Substitutions in a minibinder directed at a Spirochaeta thermophila glutaredoxin domain-containing protein

Target, the glutaredoxin domain-containing protein of Spirochaeta thermophila: MAYEFTRFEGRDVPYKVTVYGLSTCGFCRRAVEFLKEHEIPFDYLEVDLLPREERLSLKASLANEFEVRVGFPFLVVEWPEGRREFRVGFIRADWEDLLL

Starting binder: QDEEEEFLKIFKEILLEIVKNKKAKSWEDFREVFFNKVNAYWDSLQADLDDSEESKEKFRKKKAKMQEAFEKIMKEVEDLDDDEIIKFYKKQ

Structure prediction before any mutation:
Amino acid sequence: MAYEFTRFEGRDVPYKVTVYGLSTCGFCRRAVEFLKEHEIPFDYLEVDLLPREERLSLKASLANEFEVRVGFPFLVVEWPEGRREFRVGFIRADWEDLLL
Amino acid sequence: QDEEEEFLKIFKEILLEIVKNKKAKSWEDFREVFFNKVNAYWDSLQADLDDSEESKEKFRKKKAKMQEAFEKIMKEVEDLDDDEIIKFYKKQ
Repeated sequence: MAYEFTRFEGRDVPYKVTVYGLSTCGFCRRAVEFLKEHEIPFDYLEVDLLPREERLSLKASLANEFEVRVGFPFLVVEWPEGRREFRVGFIRADWEDLLL
Repeated sequence: QDEEEEFLKIFKEILLEIVKNKKAKSWEDFREVFFNKVNAYWDSLQADLDDSEESKEKFRKKKAKMQEAFEKIMKEVEDLDDDEIIKFYKKQ
């Protein structure tokens, strides 16, 4: 499925960051501020602004790929060799360990 | 079955993930981490709602039960260390 992400630019890093969040989510805002603080480039999608069928399809896709119960913010990191990692919820130390 | 029981089951799974992966560095940090993960799940459920006022009202009524499940688990584990928590819930 094709979604309209908002792009946030930053410094060169060896990975690509995607964050799925909600427009009303406080921890999602904290996650966005964290990425901006560290100048990490990322694509951001506000899932609650999608039509319901697309929200459900997106959640199912994430759950199937990563075999987890989806929660927001949902972090996906893709490495140049194609490996994809995830984090559920914004835990500063957890994101630091993965991204820094 | 009971919405509270469903929350308890899911929140216990979240709790065990936090403990097994050493996501928290102190008790105060532990509560914040667990609360963060529980809210991540709550927001995921909110994203599933249709736009009807009936669905939104039903969801709002679940919040009290969600909060009760969170506090019940916090009370059950407040005096336990990581190994004791794992044994208490018997989940891998």

All structures and binding outcomes described here were computed, and none was measured.

1. Predicted binding after p.Tyr41Ile, in helix 2 of the binder, was worse than that of the starting design. Tyrosine and isoleucine both packed against target Arg69, so the contacts alone did not explain the decline. A flat aromatic ring may suit the arginine side chain better than a short, branched hydrocarbon does. The starting design remained the current lead.

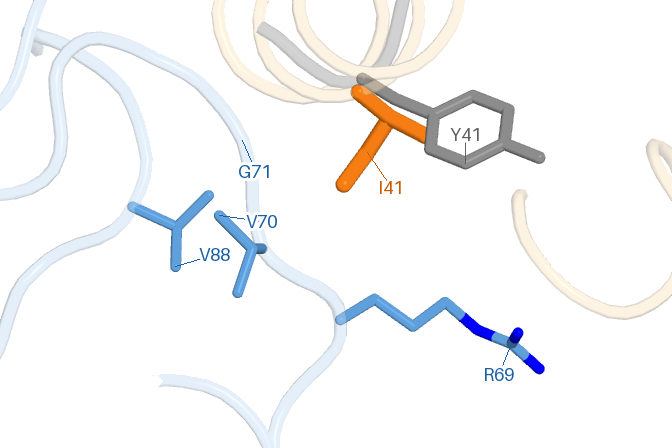
The p.Tyr41Ile site with target Arg69, Val70, Gly71 and Val88, showing the old side chain in gray, the new one in orange and target residues in blue. Here and below, any dashes link polar atoms that lie close in one sampled model; some don't hold up in repeat predictions, and the text doesn't count them.

2. Modelling placed p.Asp48Tyr, also in helix 2, far below the current lead. Asp48 had formed a salt bridge with target Lys59, rested against target Leu56 and made a backbone hydrogen bond to target Arg52. The variant yielded no reliable complex. Removing a negative charge and adding a bulky ring probably suited this basic patch poorly, although the two effects could not be separated.

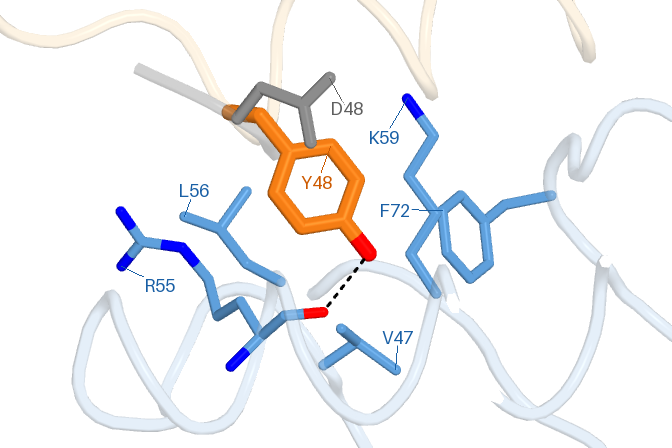
The p.Asp48Tyr site with target Arg55, Leu56 and Lys59.

3. In this binder, p.Ser44Ala left predicted binding about the same, and it was not adopted. Ser44, in helix 2, had hydrogen-bonded to target Lys59 and the backbone of target Val70 while touching target Phe72. Alanine kept only the backbone bond to Lys59 but nestled against target Val70, Gly71 and Phe72. Close packing apparently compensated for the missing hydroxyl.

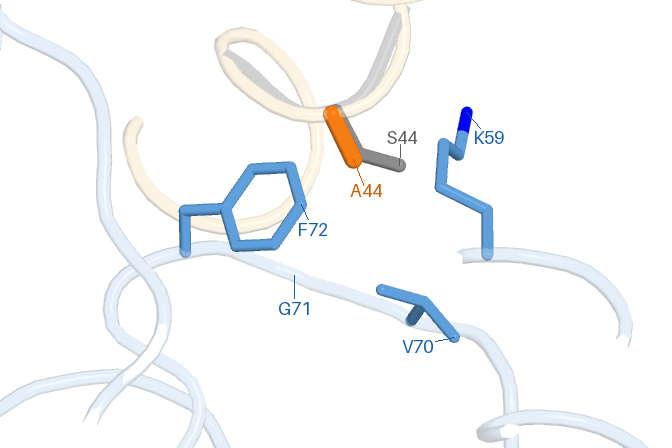
The p.Ser44Ala site with target Lys59, Val70, Gly71 and Phe72.

4. Computed binding after p.Ala40Arg was far worse than that of the current lead. Ala40, in helix 2, had lain against target Gly71 and Phe72, close enough for a backbone-to-backbone hydrogen bond with Phe72. With arginine, the binder could not be placed on the target with confidence. So close an approach probably left no room for a long, charged side chain.

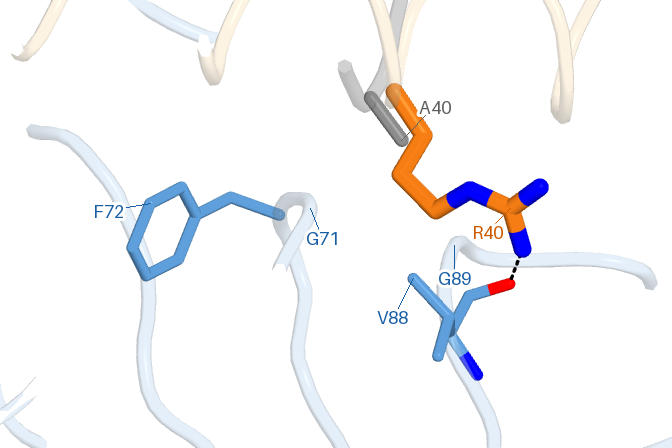
The p.Ala40Arg site with target Gly71, Phe72, Val88 and Gly89.

5. The prediction for p.Asn36Ala put it above the current lead. Asn36, in helix 2, had touched target Phe27, Phe90 and Ile91 and hydrogen-bonded to the Phe90 backbone. Alanine retained only the Phe27 contact, while binder Tyr41 gained packing against target Val70, Gly71 and Val88, and binder Lys23 no longer lay near the like-charged target Arg87. A small nonpolar residue, which also favors helix formation, may have seated the helix better on this hydrophobic patch. The variant became the current lead.

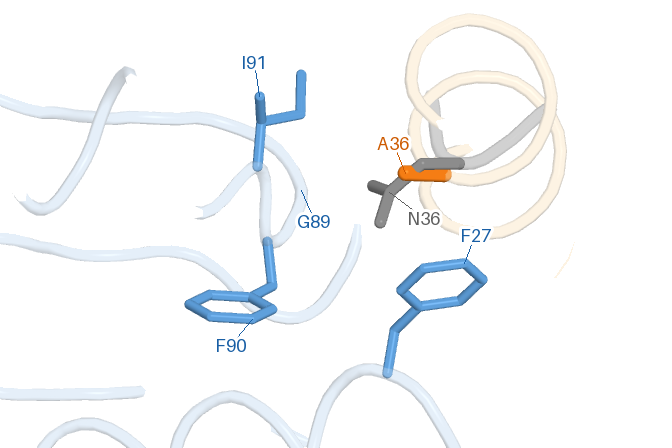
The p.Asn36Ala site with target Phe27, Gly89, Phe90 and Ile91.

6. The loop substitution p.Lys23Tyr did not appreciably alter predicted binding and was not retained. Lys23 had formed a salt bridge with target Asp94, whereas tyrosine found no lasting partner. Binder Tyr41 also lost its new contacts with target Val70, Gly71 and Val88. Neither the salt bridge nor that additional packing therefore seemed essential.

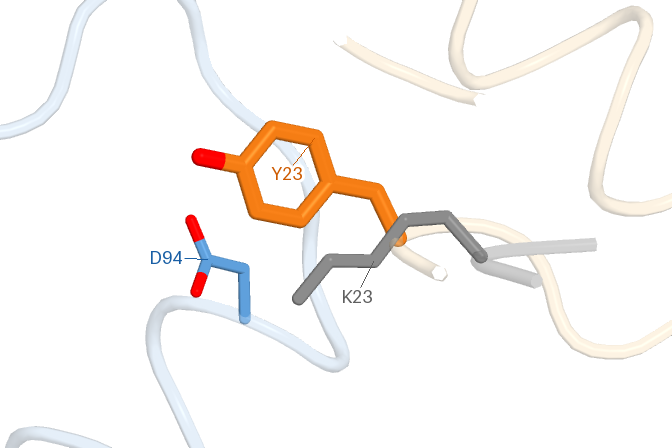
The p.Lys23Tyr site with target Asp94.

7. Modelled binding after p.Ala36Tyr was worse than that of the current lead. Tyrosine kept the contact with target Phe27, reached target Ile91 and hydrogen-bonded to target Arg30, while binder Tyr41 lost its packing on target Val70, Gly71 and Val88. Both asparagine and tyrosine had now made more contacts than alanine yet fared worse, suggesting that a compact side chain fitted best here.

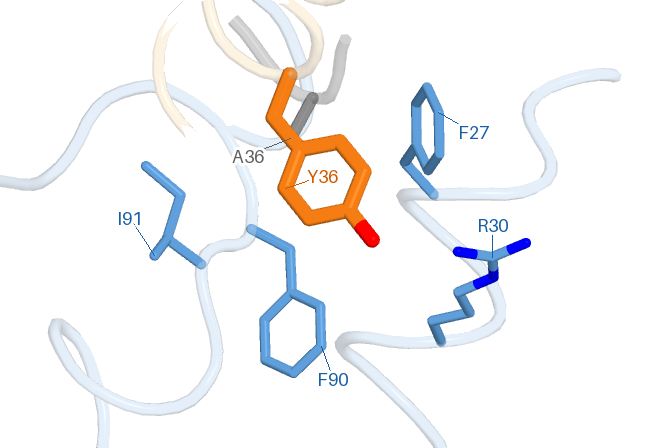
The p.Ala36Tyr site with target Phe27, Arg30, Phe90 and Ile91.

8. Modelling ranked p.Tyr41Glu below the current lead. Glutamate still lay against target Arg69 and added a salt bridge to it, but gave up the contacts that tyrosine had made with target Val70, Gly71 and Val88. Charge pairing apparently could not replace the broad surface of the ring, in keeping with the earlier result for isoleucine.

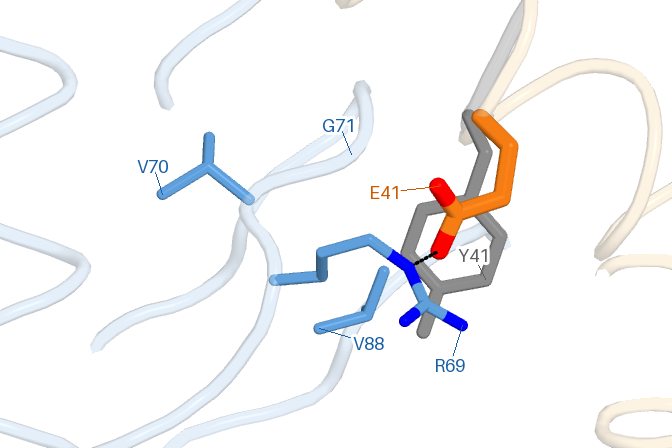
The p.Tyr41Glu site with target Arg69, Val70, Gly71 and Val88.

9. In helix 1, p.Glu6Met had little effect on predicted binding and was not carried forward. Glu6 had only grazed target Arg69, and methionine made no persistent contact with the target. A salt bridge appeared elsewhere, between binder Asp51 and target Arg55, without evident benefit. Position 6 seemed too peripheral for this change to matter.

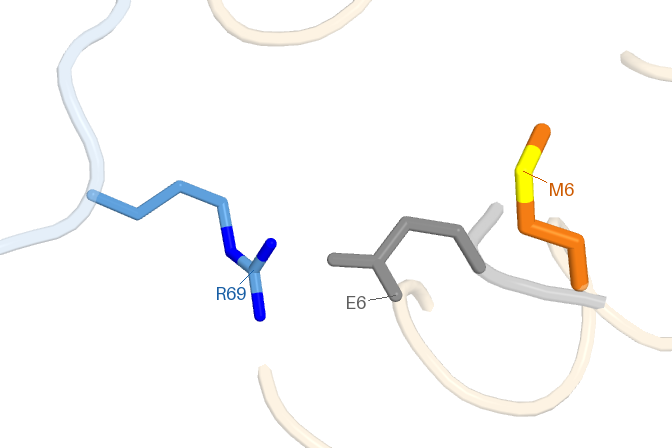
The p.Glu6Met site with target Arg69.

10. Predicted binding after p.Asp43Asn, in helix 2, was far better than that of the current lead. Aspartate had rested against target Leu22 and Cys25. Asparagine kept both contacts, added packing on target Phe72 and hydrogen-bonded to its backbone. The amide is nearly the same size as the carboxylate, but it can donate a hydrogen bond and is less costly to bury among nonpolar residues, which plausibly explained the gain. Elsewhere, binder Gln46 met target Leu22 and binder Asp51 paired with target Arg55, although binder Tyr41 lost its additional packing and binder Lys23 again approached target Arg87. This variant, carrying p.Asn36Ala/p.Asp43Asn, became the current lead.

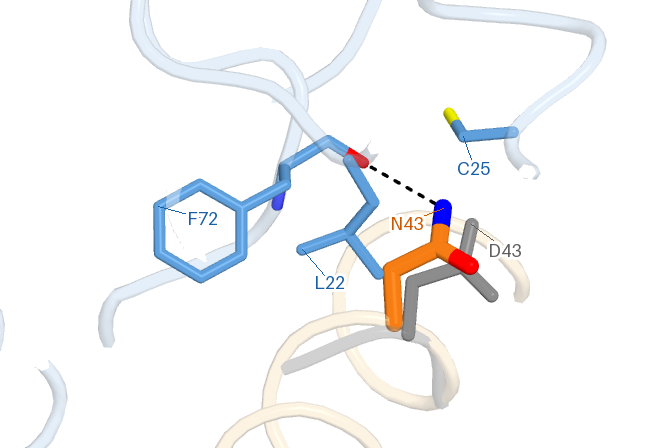
The p.Asp43Asn site with target Leu22, Cys25 and Phe72.

11. The prediction for p.Ile10Met, in helix 1, fell far below that for the current lead. Ile10 had packed against target Arg69, whereas methionine held no stable contact. Binder Tyr41 regained target Val70, Gly71 and Val88, but this did not rescue the variant. The branched isoleucine may have supported Arg69, or the packing of the binder's own helices, in a way that flexible methionine could not.

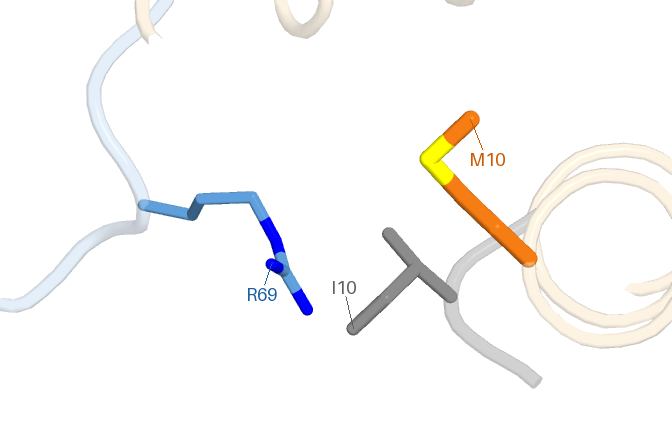
The p.Ile10Met site with target Arg69.

12. In this binder, p.Ala47Val left computed binding essentially unchanged and was not adopted. Ala47, late in helix 2, had made a backbone hydrogen bond to target Arg55. Valine preserved it and added packing against the target's own Val47, Arg55, Lys59 and Phe72. The site evidently had room for a slightly larger side chain, but the weaker helix preference of valine may have offset the added contact.

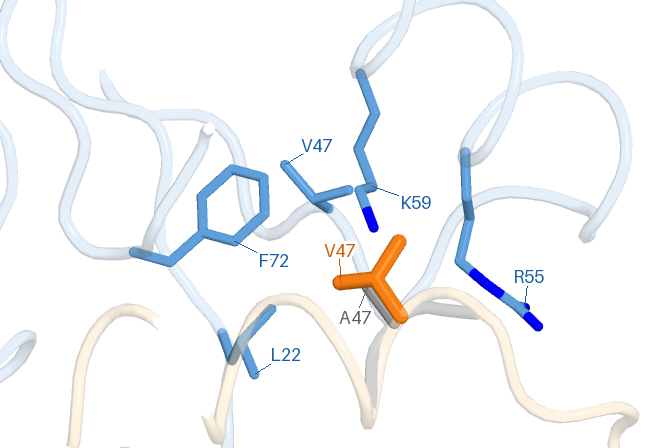
The binder's p.Ala47Val site with target Val47, Arg55, Lys59 and Phe72.

13. Modelled binding after p.Tyr41Leu was far worse than that of the current lead. Leucine, like tyrosine, touched target Arg69, but the contacts of binder Gln46 with target Leu22 and of binder Asp51 with target Arg55 disappeared. Because leucine suits helices and still fared poorly, as isoleucine had, the result pointed to a need for the ring rather than for hydrophobicity alone.

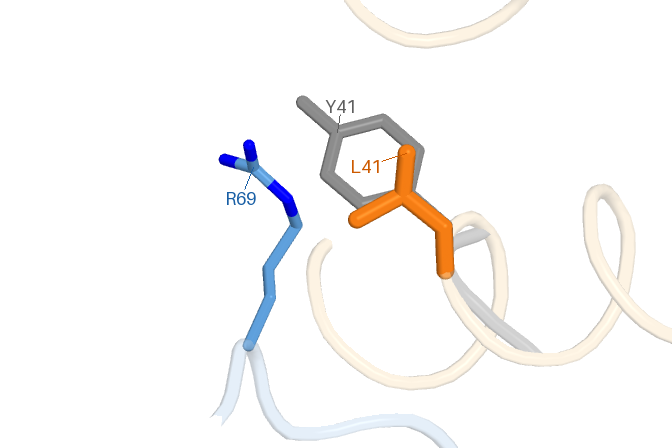
The p.Tyr41Leu site with target Arg69.

14. Modelling placed p.Glu13Leu, in helix 1, roughly level with the current lead, which was kept. Glu13 had formed a salt bridge with target Arg69, a residue that leucine merely brushed. Binder Leu49 gained a backbone hydrogen bond to target Arg52. The lost ion pair seemed to contribute little, as is common for salt bridges exposed to water.

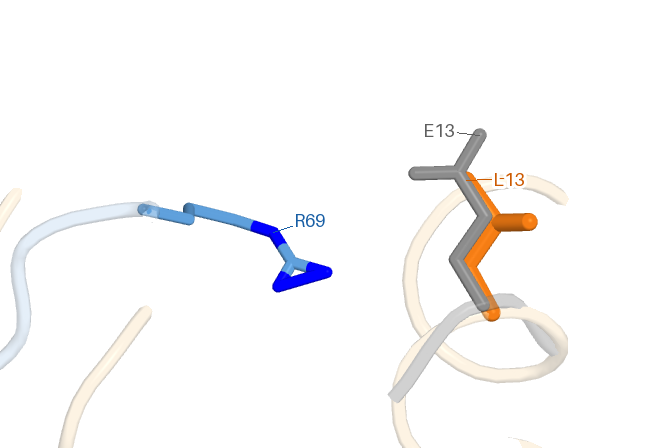
The p.Glu13Leu site with target Arg69.

15. The charge reversal p.Glu13Lys made little difference to predicted binding and was not retained. Lysine had no steady contact with target Arg69, and the salt bridge from binder Lys23 to target Asp94 also disappeared, while binder Leu49 and Asp50 gained contacts with target Arg52. Acidic, nonpolar and basic residues had thus performed alike at position 13, perhaps because the side chain could turn toward solvent.

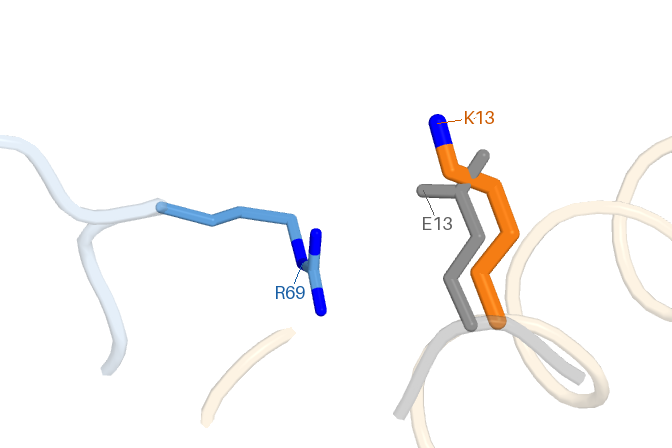
The p.Glu13Lys site with target Arg69.

16. Computed binding after p.Ser44Pro was far worse than that of the current lead. Proline kept the backbone bond to target Lys59 and touched target Val70 and Gly71, but lost the other hydrogen bonds of serine and its contact with target Phe72. Binder Ile10 and Glu13 also parted from target Arg69. Since alanine had been tolerated earlier, the likely cause was less the missing hydroxyl than distortion of helix 2 by proline, which lacks a backbone amide hydrogen.

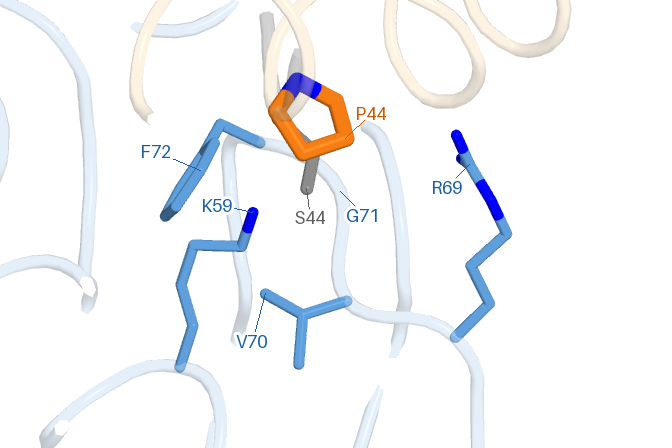
The p.Ser44Pro site with target Lys59, Arg69, Val70, Gly71 and Phe72.

17. The prediction for p.Tyr41Glu, now made on the p.Asn36Ala/p.Asp43Asn background, put it far below the current lead. Glutamate again packed against target Arg69 and formed a salt bridge with it, but binder Ser44 lost contact with target Phe72 and binder Asp51 with target Arg55. Tyrosine touched only Arg69 in this lead, so its advantage apparently did not depend on the wider packing seen earlier.

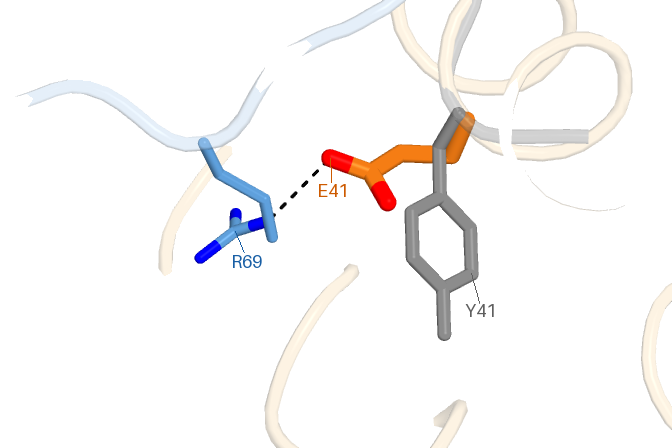
The p.Tyr41Glu site with target Arg69.

18. In this binder, p.Ala47Gly greatly reduced predicted binding. The backbone hydrogen bond to target Arg55 persisted, and the distant binder Lys23 moved away from target Arg87 and Asp94, changes that did little to explain the decline. Given that valine had been tolerated, glycine may have made the end of helix 2 too flexible or left a small space unfilled.

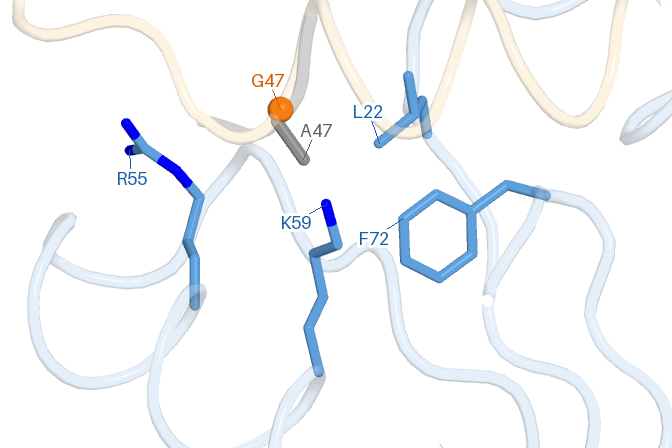
The p.Ala47Gly site with target Leu22, Arg55, Lys59 and Phe72.

The best design overall was p.Asn36Ala/p.Asp43Asn. Its predicted binding was far better than that of the starting design, and its interface was modelled with confidence.

Final binder: QDEEEEFLKIFKEILLEIVKNKKAKSWEDFREVFFAKVNAYWNSLQADLDDSEESKEKFRKKKAKMQEAFEKIMKEVEDLDDDEIIKFYKKQ

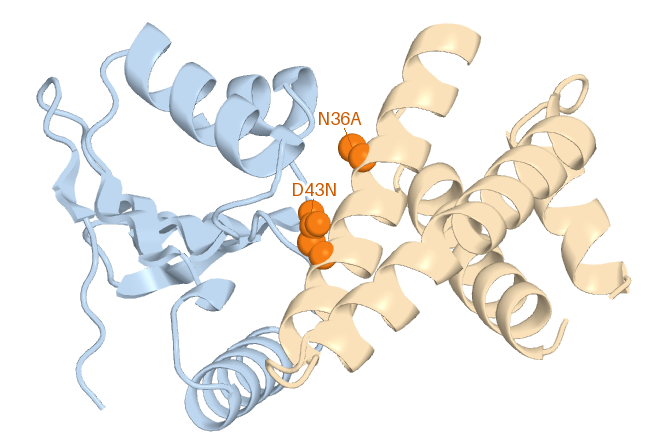
The final complex, with the target in pale blue, the binder in pale orange and the side chains that differ from the start as orange spheres.

The predictions favored a binder whose helix 2 lay intact and close against the target loop from Arg69 to Phe72. At binder position 43, they strongly preferred neutral asparagine to aspartate, beside target Leu22 and Cys25 and bonded to the Phe72 backbone. Small side chains suited the closest approaches: alanine at 36 against target Phe27, alanine at 40 against target Gly71, and serine or alanine at 44. Position 47 accepted alanine or valine.

Target Arg69 was best served by binder Tyr41 and Ile10, and every replacement tried for either lowered predicted binding. Asp48, paired with target Lys59, also appeared worth keeping, although only tyrosine was tried in its place. Binder positions 6, 13 and 23 tolerated the changes tested. The contacts of binder Val33, Phe35, Lys37 and Asn39 with the target surface around Phe27 and Ile91 persisted in the final design, but their importance was not tested.

The predictions argued against bulky residues at binder positions 36, 40 and 48, proline at 44, glycine at 47, and loss of the ring at 41. Added contacts or salt bridges did not by themselves signal better predicted binding, which appeared to depend more on close fit and on keeping negative charge away from the nonpolar site at position 43.